A phenylalanine on a loop of the target, a GRAM domain-containing protein from Eubacteriales, sat between the heavy chain (HC) and light chain (LC) of the starting antibody Fv and touched both. All structures and binding outcomes here were computed, and none was measured in an assay.

Target sequence: MKKNLFIVSFCYHGLLGGDIIADDNAITYKTGKLTIPANLRNLEMKYTDIAGITEDRALFLPAVTIHMRSGESYKFVVFFARKRFCELLRSHGVM

Starting Fv: VH: EVQLLESGGGLVQPGGSLRLSCAASGFTVGEYLMAWVRQAPGKGLEWVSLLIAYDDSAYYADSVKGRFTISRDNSKNTLFLQMNRLRVEDTAVYFCVRASGEYFSPLDLWGRGTLVTVSS VL: DIQMTQSPSTLSASVGDRVTMTCRASQTIDDDLAWYQQKPGKAPKLLIYQASTLESGIPSRFSGSGSGTEFTLTISSLQPDDVATYYCQQSEFIWTFGLGTKVEIK

In silico complex, binder last:
């Protein structure tokens, strides 16, 4: 089992299931859904490019919003280990 | 009056197929993370497959990947497990389960289970 | 996979006894642990989640403790209705279960 893999839904005109994989430099969202633009089907978010996170909600589901330094924000429902997901980001300097 | 009711179990030969159904009442199945958990006779519990909320993305245990398919029909408020190329080791009671909506972690609702026996 | 090890496999005690059983995870799971009760021929029933939070409707004689890798389920005063098998389950990732502790009245 991979400690660095998270089952998520990306909030983009609905909820789109996929995975986030974390490595030493980035988290990357991947999905096989074709109803989303190609650049968002494999979305790399380098820790150095992340300004911060907020914990909020998508509908009634708990979510984490990733705020990029460039101004974009990406919102994810995290189905397992949401606390560990946030702690992993903090360990790479994301506040 | 919140409940899950499984059906479709039975006796089948190795290599055969079965389709399990899980009718939900008292809640909307598509709003929750739903799953199948099985228990071989006299053995412990094993997760088989799950389907995430509001989406048809599915995940499978390695032992069933490529052979089993989980799905949902929202109009019937029903979860399914299509089981193909069944093996003797698939013999178990299959439970339909709902994960808690708050944290997606404890399984707060279980069906009664349906027995699948795979024997030559 | 996160392996969950329960002990003892079988536990015999008298009505009124304090009963404890343990669950160990192969790696830290913080407090992402649930306990279930299963009676013969029935589905498991959730007792405790997040290691120590009692599910609504469960008698207060049930309690859970622990974090990280070591967890304990305690029944403060064993009742006849508590004869069952008890399973622990981690939810730090996709669920894995212990093999169970069977509780009997002697």
């Amino acid at each position: 089992m991979k400690k660095n893999l998270f089952i998520v839904s990306f909030c983009y005109h609905g909820l789109l299931g996929g995975d986030i994989i974390a490595d030493d430099n980035a988290i990357t969202y991947k999905t096989g859904k074709l109803t989303i633009p190609a650049n968002l089907r494999n979305l790399e978010m380098k820790y150095t490019d992340i300004a911060g996170i907020t914990e909020d909600r998508a509908l009634f589901l708990p979510a984490v919003t990733i705020h990029m330094r460039s101004g974009e924000s990406y919102k994810f429902v995290v189905f397992f280990a949401r606390k560990r997901f946030c702690e992993l980001l903090r360990s790479h300097g994301v506040m | 009056e919140v409940q899950l009711l499984e059906s479709g179990g039975g006796l089948v030969q190795p290599g055969g197929s079965l389709r399990l159904s899980c009718a939900a009442s008292g809640f909307t199945v598509g709003e929750y993370l739903m799953a199948w958990v099985r228990q071989a006779p006299g053995k412990g519990l094993e997760w088989v497959s799950l389907l995430i909320a509001y989406d048809d993305s599915a995940y499978y245990a390695d032992s069933v990947k490529g052979r089993f398919t989980i799905s949902r029909d929202n109009s019937k408020n029903t979860l399914f497990l299509q089981m193909n190329r069944l093996r003797v080791e698939d013999t178990a009671v299959y439970f339909c389960v709902r994960a808690s909506g708050e944290y997606f972690s404890p399984l707060d609702l279980w069906g009664r289970g349906t027995l699948v026996t795979v024997s030559s | 996979d996160i392996q969950m090890t329960q002990s003892p496999s079988t536990l015999s005690a008298s009505v009124g006894d304090r009963v404890t059983m343990t669950c160990r995870a192969s790696q830290t799971i913080d407090d992402d642990l649930a306990w279930y009760q299963q009676k013969p021929g029935k589905a498991p029933k959730l007792l405790i989640y997040q290691a120590s939070t009692l599910e609504s409707g469960i008698p207060s004689r049930f309690s859970g403790s622990g974090s990280g890798t070591e967890f304990t389920l305690t029944i403060s005063s064993l009742q006849p209705d508590d004869v069952a098998t008890y399973y622990c389950q981690q939810s730090e990732f996709i669920w894995t279960f212990g093999l169970g502790t069977k509780v009997e009245i002697k």

That residue was F80, and with F79 and I7 it formed a hydrophobic patch bordered by charged side chains. Antibody residues are marked HC or LC and numbered sequentially along each chain; unmarked residues belong to the target. Each design was compared with the parent sequence, the best found up to that point.

## Design 1: HC L33W and LC Q27D

HC L33 in CDR-H1 rested against F79 and F80, while LC Q27 in CDR-L1 grazed K3. Binding-wise, the variant was predicted to be severely impaired. It could not be placed reliably on the target. Tryptophan may have crowded the phenylalanines, but neither edit was tested alone.

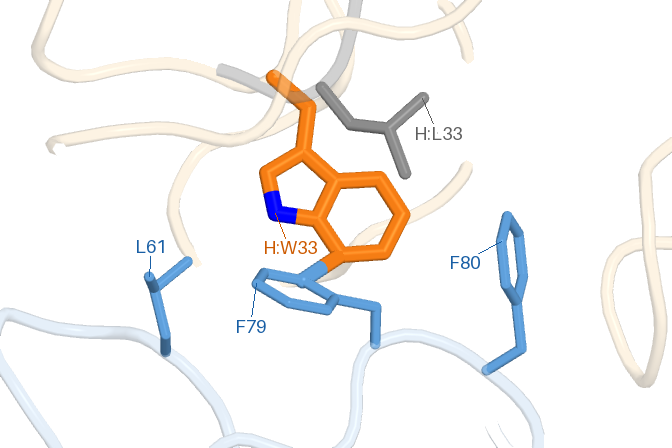
HC L33W is shown with L61, F79 and F80, with the old side chain gray, the new one orange and target residues blue. These views use one predicted model apiece and draw its polar contacts as dashes; only those that persist from model to model count as bonds in the text.

## Design 2: HC I52M and HC Y59D

In CDR-H2, HC I52 touched F79, and HC Y59 lay against I7 while hydrogen bonding to D19. Predicted target engagement was greatly reduced by the two edits. No dependable pose emerged. Repulsion between the new aspartate and D19 was one plausible cause.

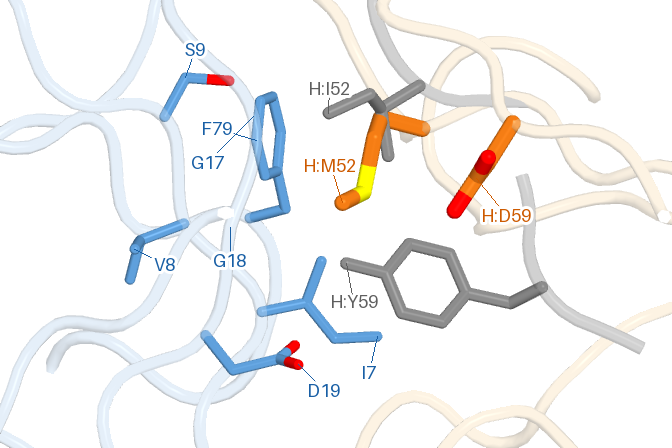
HC I52M and HC Y59D are shown with I7, D19 and F79.

## Design 3: HC Y59H

Histidine replaced the same tyrosine, the partner of I7 and D19. According to the structural model, this decreased binding. Histidine kept the I7 contact but lost the D19 hydrogen bond, perhaps for lack of reach. The salt bridge from HC D55 to K33 also disappeared.

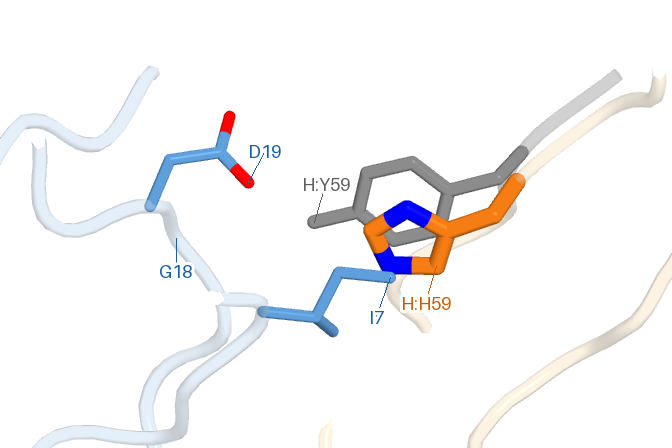
HC Y59H is shown with I7, G18 and D19.

## Design 4: HC I52L

The isoleucine against F79 became its isomer, leucine. Binding-wise, the variant was predicted to be improved. Leucine reached both F79 and I7, suggesting that branching farther from the backbone suited this hydrophobic space. The edit was carried forward.

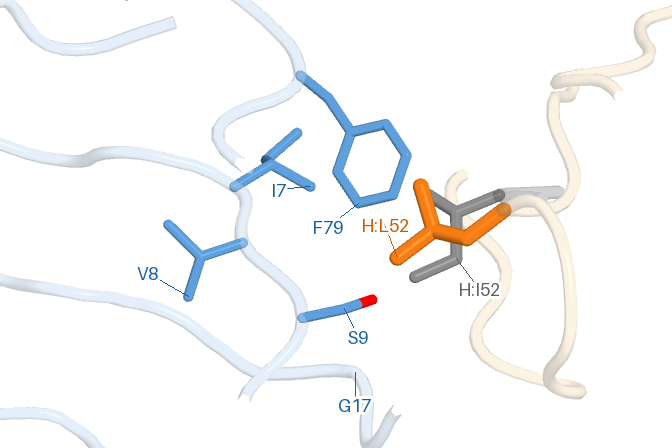
HC I52L is shown with I7, G17 and F79.

## Design 5: HC Y59R and LC I94L

HC Y59 contacted I7 and D19, and LC I94 in CDR-L3 touched I7 and F80. Predicted target engagement improved relative to the parent sequence, and both edits were kept. Arginine retained I7, formed a salt bridge with D19 and hydrogen bonded to the G18 backbone, while leucine added M1. Charge pairing, extra packing or both could have helped.

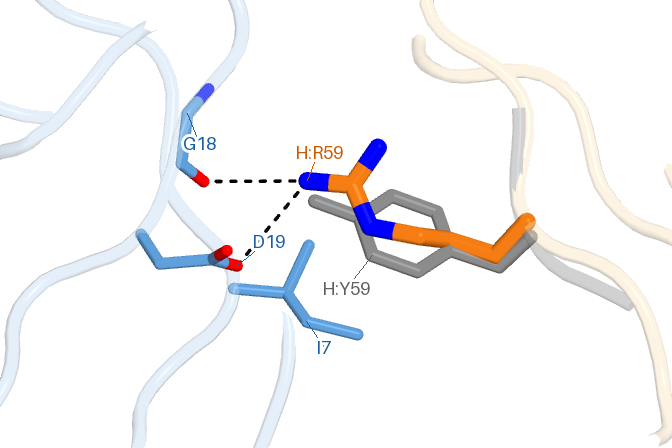
HC Y59R is shown with I7, G18 and D19.

## Design 6: HC L52K

Lysine replaced the leucine lying against I7 and F79. According to the structural model, binding decreased sharply. Lysine kept F79 and hydrogen bonded to the V8 and G18 backbones, but lost I7, and HC D55 lost its bonds to G17 and K33. The new bonds probably could not repay the cost of burying a charge.

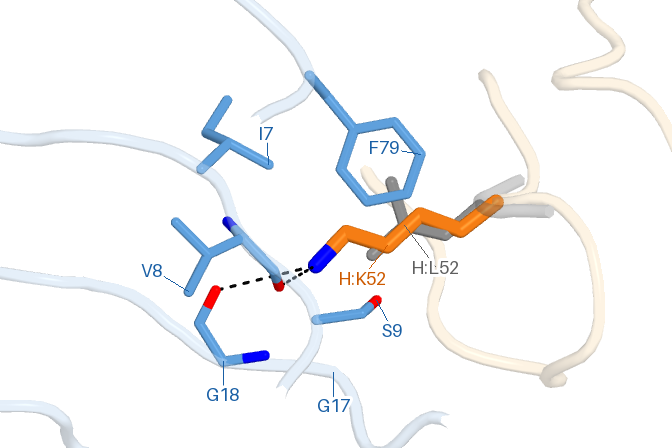
HC L52K is shown with I7, V8, G18 and F79.

## Design 7: HC L52G

This edit removed the side chain that spanned I7 and F79. Binding-wise, the variant was predicted to be badly impaired. Its placement was uncertain, but glycine likely left a hydrophobic gap and loosened CDR-H2.

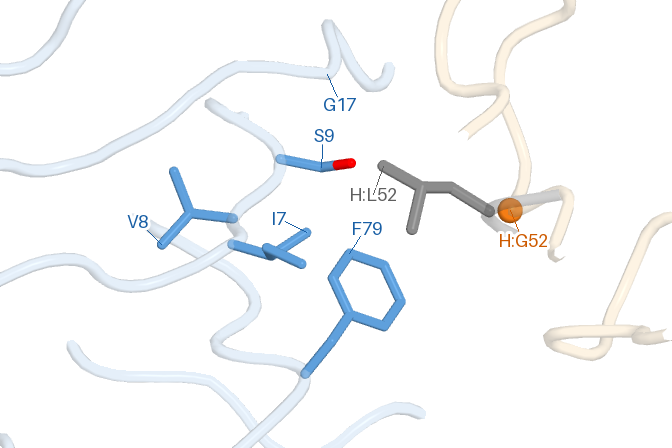
HC L52G, laid onto the parent's pose, is shown with I7 and F79.

## Design 8: LC E92P and LC W95T

In CDR-L3, LC E92 touched A81 and held R84 through a salt bridge and a backbone hydrogen bond, while LC W95 met F80. Predicted target engagement fell far below that of the parent sequence. Proline touched F80 and A81 but gave up R84, and threonine made no lasting contact. Losing either the charge pair or the aromatic packing could explain the drop.

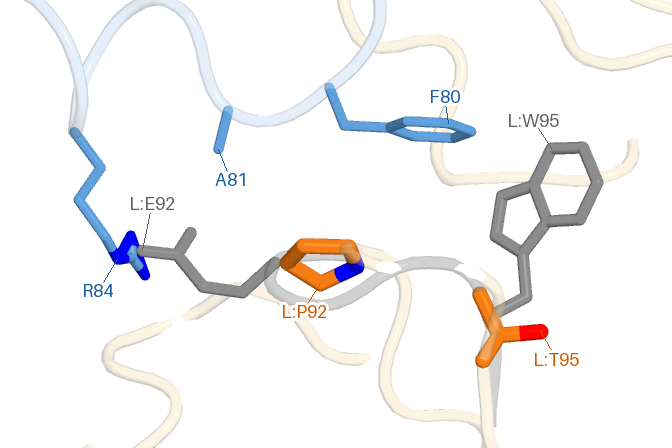
LC E92P and LC W95T are shown with F80, A81 and R84.

## Design 9: HC A53T and LC L94A

HC A53 in CDR-H2 sat against L61, and LC L94 against M1, I7 and F80. According to the structural model, the edits greatly decreased binding. The pose shifted, and both new residues only brushed the target. Alanine was probably too small for the patch, though the bulkier threonine may also have disturbed the fit.

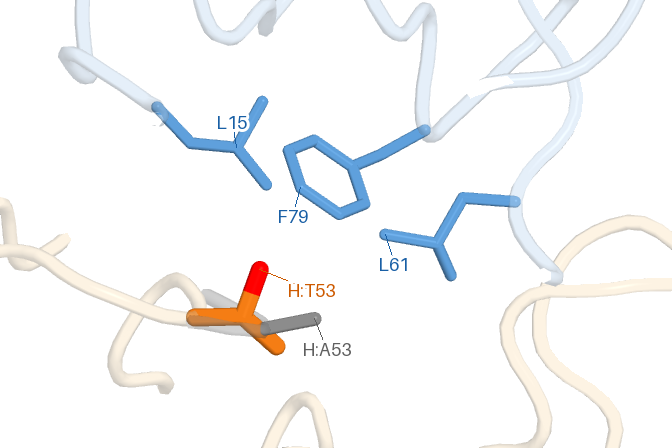
HC A53T is shown with L15, L61 and F79.

## Design 10: HC Y32L and HC R59H

HC Y32 in CDR-H1 touched F60, while HC R59 engaged I7, G18 and D19. Binding-wise, the variant was predicted to be strongly impaired. Leucine lost F60, and histidine kept only I7. This echoed the earlier histidine's loss of D19, although the two edits' effects could not be separated.

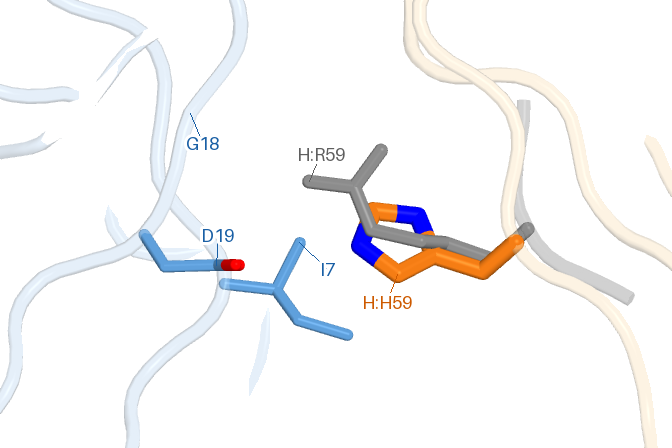
HC R59H is shown with I7, G18 and D19.

## Design 11: HC V29I and HC S105G

Neither HC V29 in CDR-H1 nor HC S105 in CDR-H3 touched the target consistently. Predicted target engagement improved, and both edits joined the parent sequence. The new residues made no lasting contact either, and contacts with F60 and L61 were lost elsewhere, so the interface did not explain the gain.

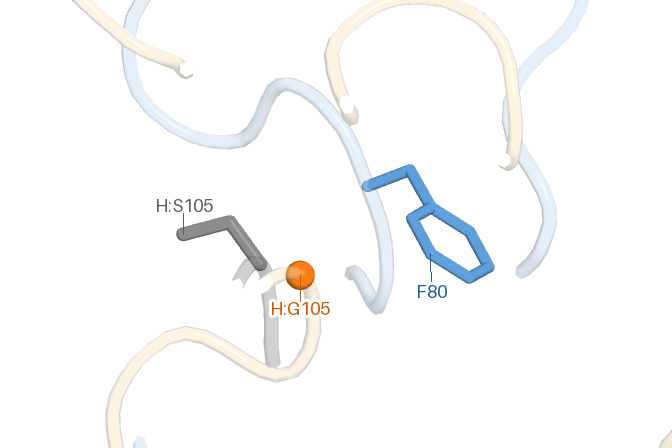
HC S105G is shown with F80.

## Design 12: LC L94Y

Tyrosine replaced the leucine touching M1, I7 and F80. According to the structural model, binding was essentially unaffected, and the edit was not kept. The ring lost M1 but still covered I7 and F80, which apparently sufficed.

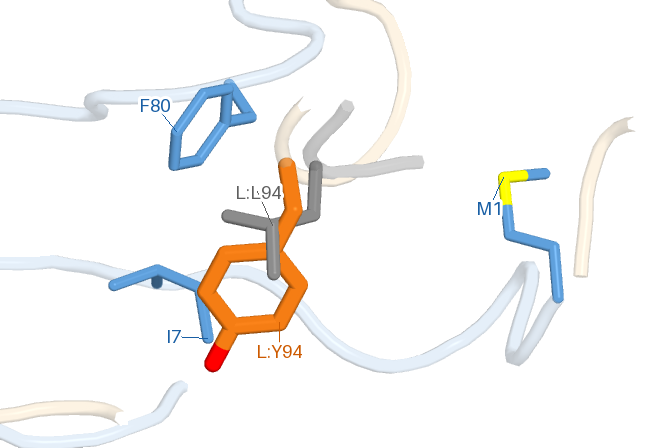
LC L94Y is shown with M1, I7 and F80.

## Design 13: HC G101E

HC G101 in CDR-H3 only skimmed F60, L61 and P62. Binding-wise, the glutamate variant was predicted to be about unchanged, so the parent sequence stood. Glutamate made the same glancing contacts, its charge presumably remaining in solvent.

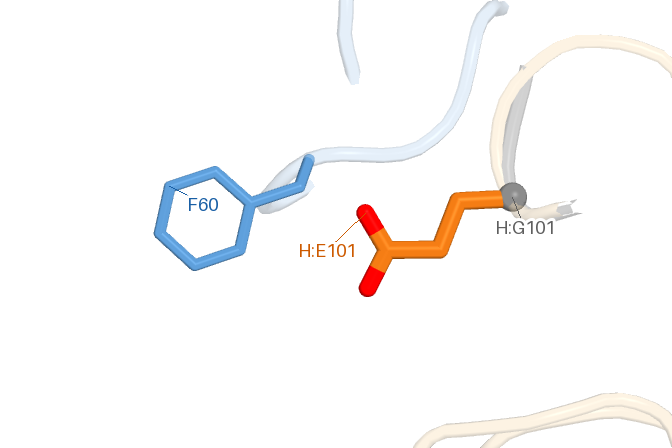
HC G101E is shown with F60.

## Design 14: HC Y54G and LC F93Y

HC Y54 in CDR-H2 nestled among L15, L59 and L61, and LC F93 in CDR-L3 lay against K3 and R84. Predicted target engagement was reduced. Glycine scarcely reached L15, and the new tyrosine contacted M1 instead of K3 and R84. Removing a ring from the leucine cluster was a likely cost, though it was not tested alone.

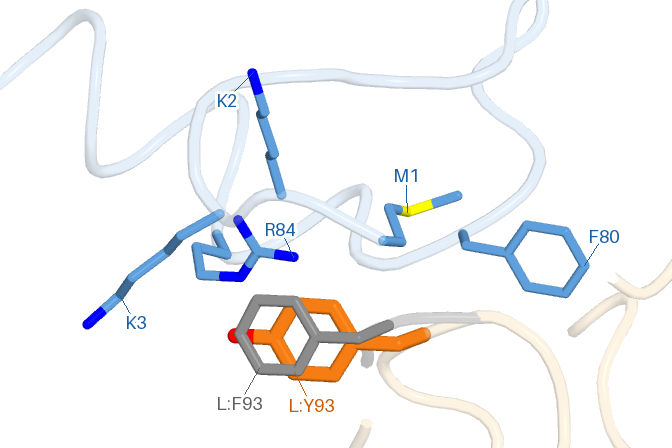
LC F93Y is shown with M1, K3 and R84.

## Design 15: HC G105L and LC S91I

HC G105 had no persistent target contact, and LC S91 in CDR-L3 lightly touched F80 and A81. According to the structural model, the edits decreased binding steeply. Leucine pressed against F79 and F80, while isoleucine merely grazed F80. Despite the added contacts, bulk at either position may have strained the fit between the loops.

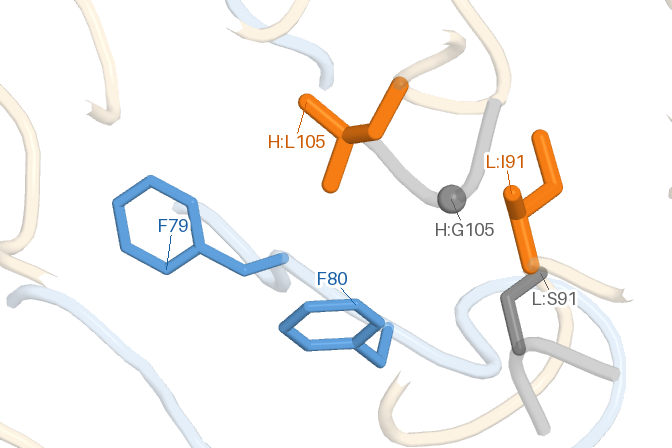
HC G105L and LC S91I are shown with F79 and F80.

## The resulting sequence

Design 11 was the best overall and was predicted to bind far better than the start. It carried HC V29I, HC I52L, HC Y59R, HC S105G and LC I94L.

Final Fv: VH: EVQLLESGGGLVQPGGSLRLSCAASGFTIGEYLMAWVRQAPGKGLEWVSLLLAYDDSARYADSVKGRFTISRDNSKNTLFLQMNRLRVEDTAVYFCVRASGEYFGPLDLWGRGTLVTVSS VL: DIQMTQSPSTLSASVGDRVTMTCRASQTIDDDLAWYQQKPGKAPKLLIYQASTLESGIPSRFSGSGSGTEFTLTISSLQPDDVATYYCQQSEFLWTFGLGTKVEIK

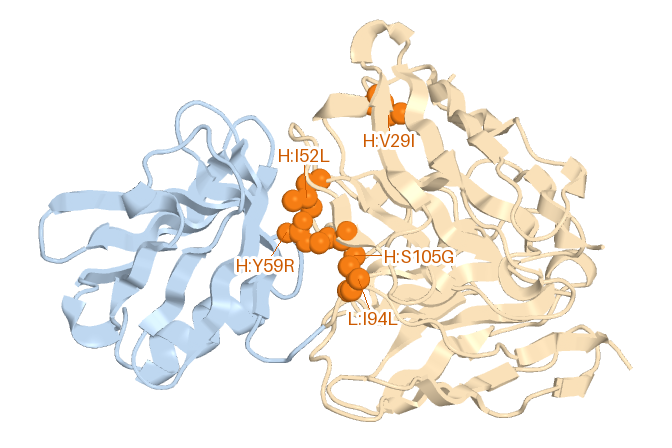
The final complex is shown with the target pale blue, the binder pale orange and side chains that differ from the start as orange spheres.

## What the predictions favored

The predictions favored a hydrophobic enclosure for I7, F79 and F80, built from HC L33, HC L50, HC L52, HC F104, LC L94 and LC W95. Leucine was the best residue tried at HC 52, whereas LC 94 accepted leucine or tyrosine. The ring of HC Y54 covered the neighboring leucine cluster.

Around this core, the favored designs paired opposite charges: HC R59 with D19, HC D55 with K33, and LC E92 with R84.

The clearest edits to avoid were lysine or glycine at HC 52 and histidine at HC 59. With less certainty, the paired edits argued against placing an acid beside D19, shrinking HC 54, LC 94 or LC 95, removing the charge at LC 92, and adding bulk near F80 at HC 33, HC 105 or LC 91.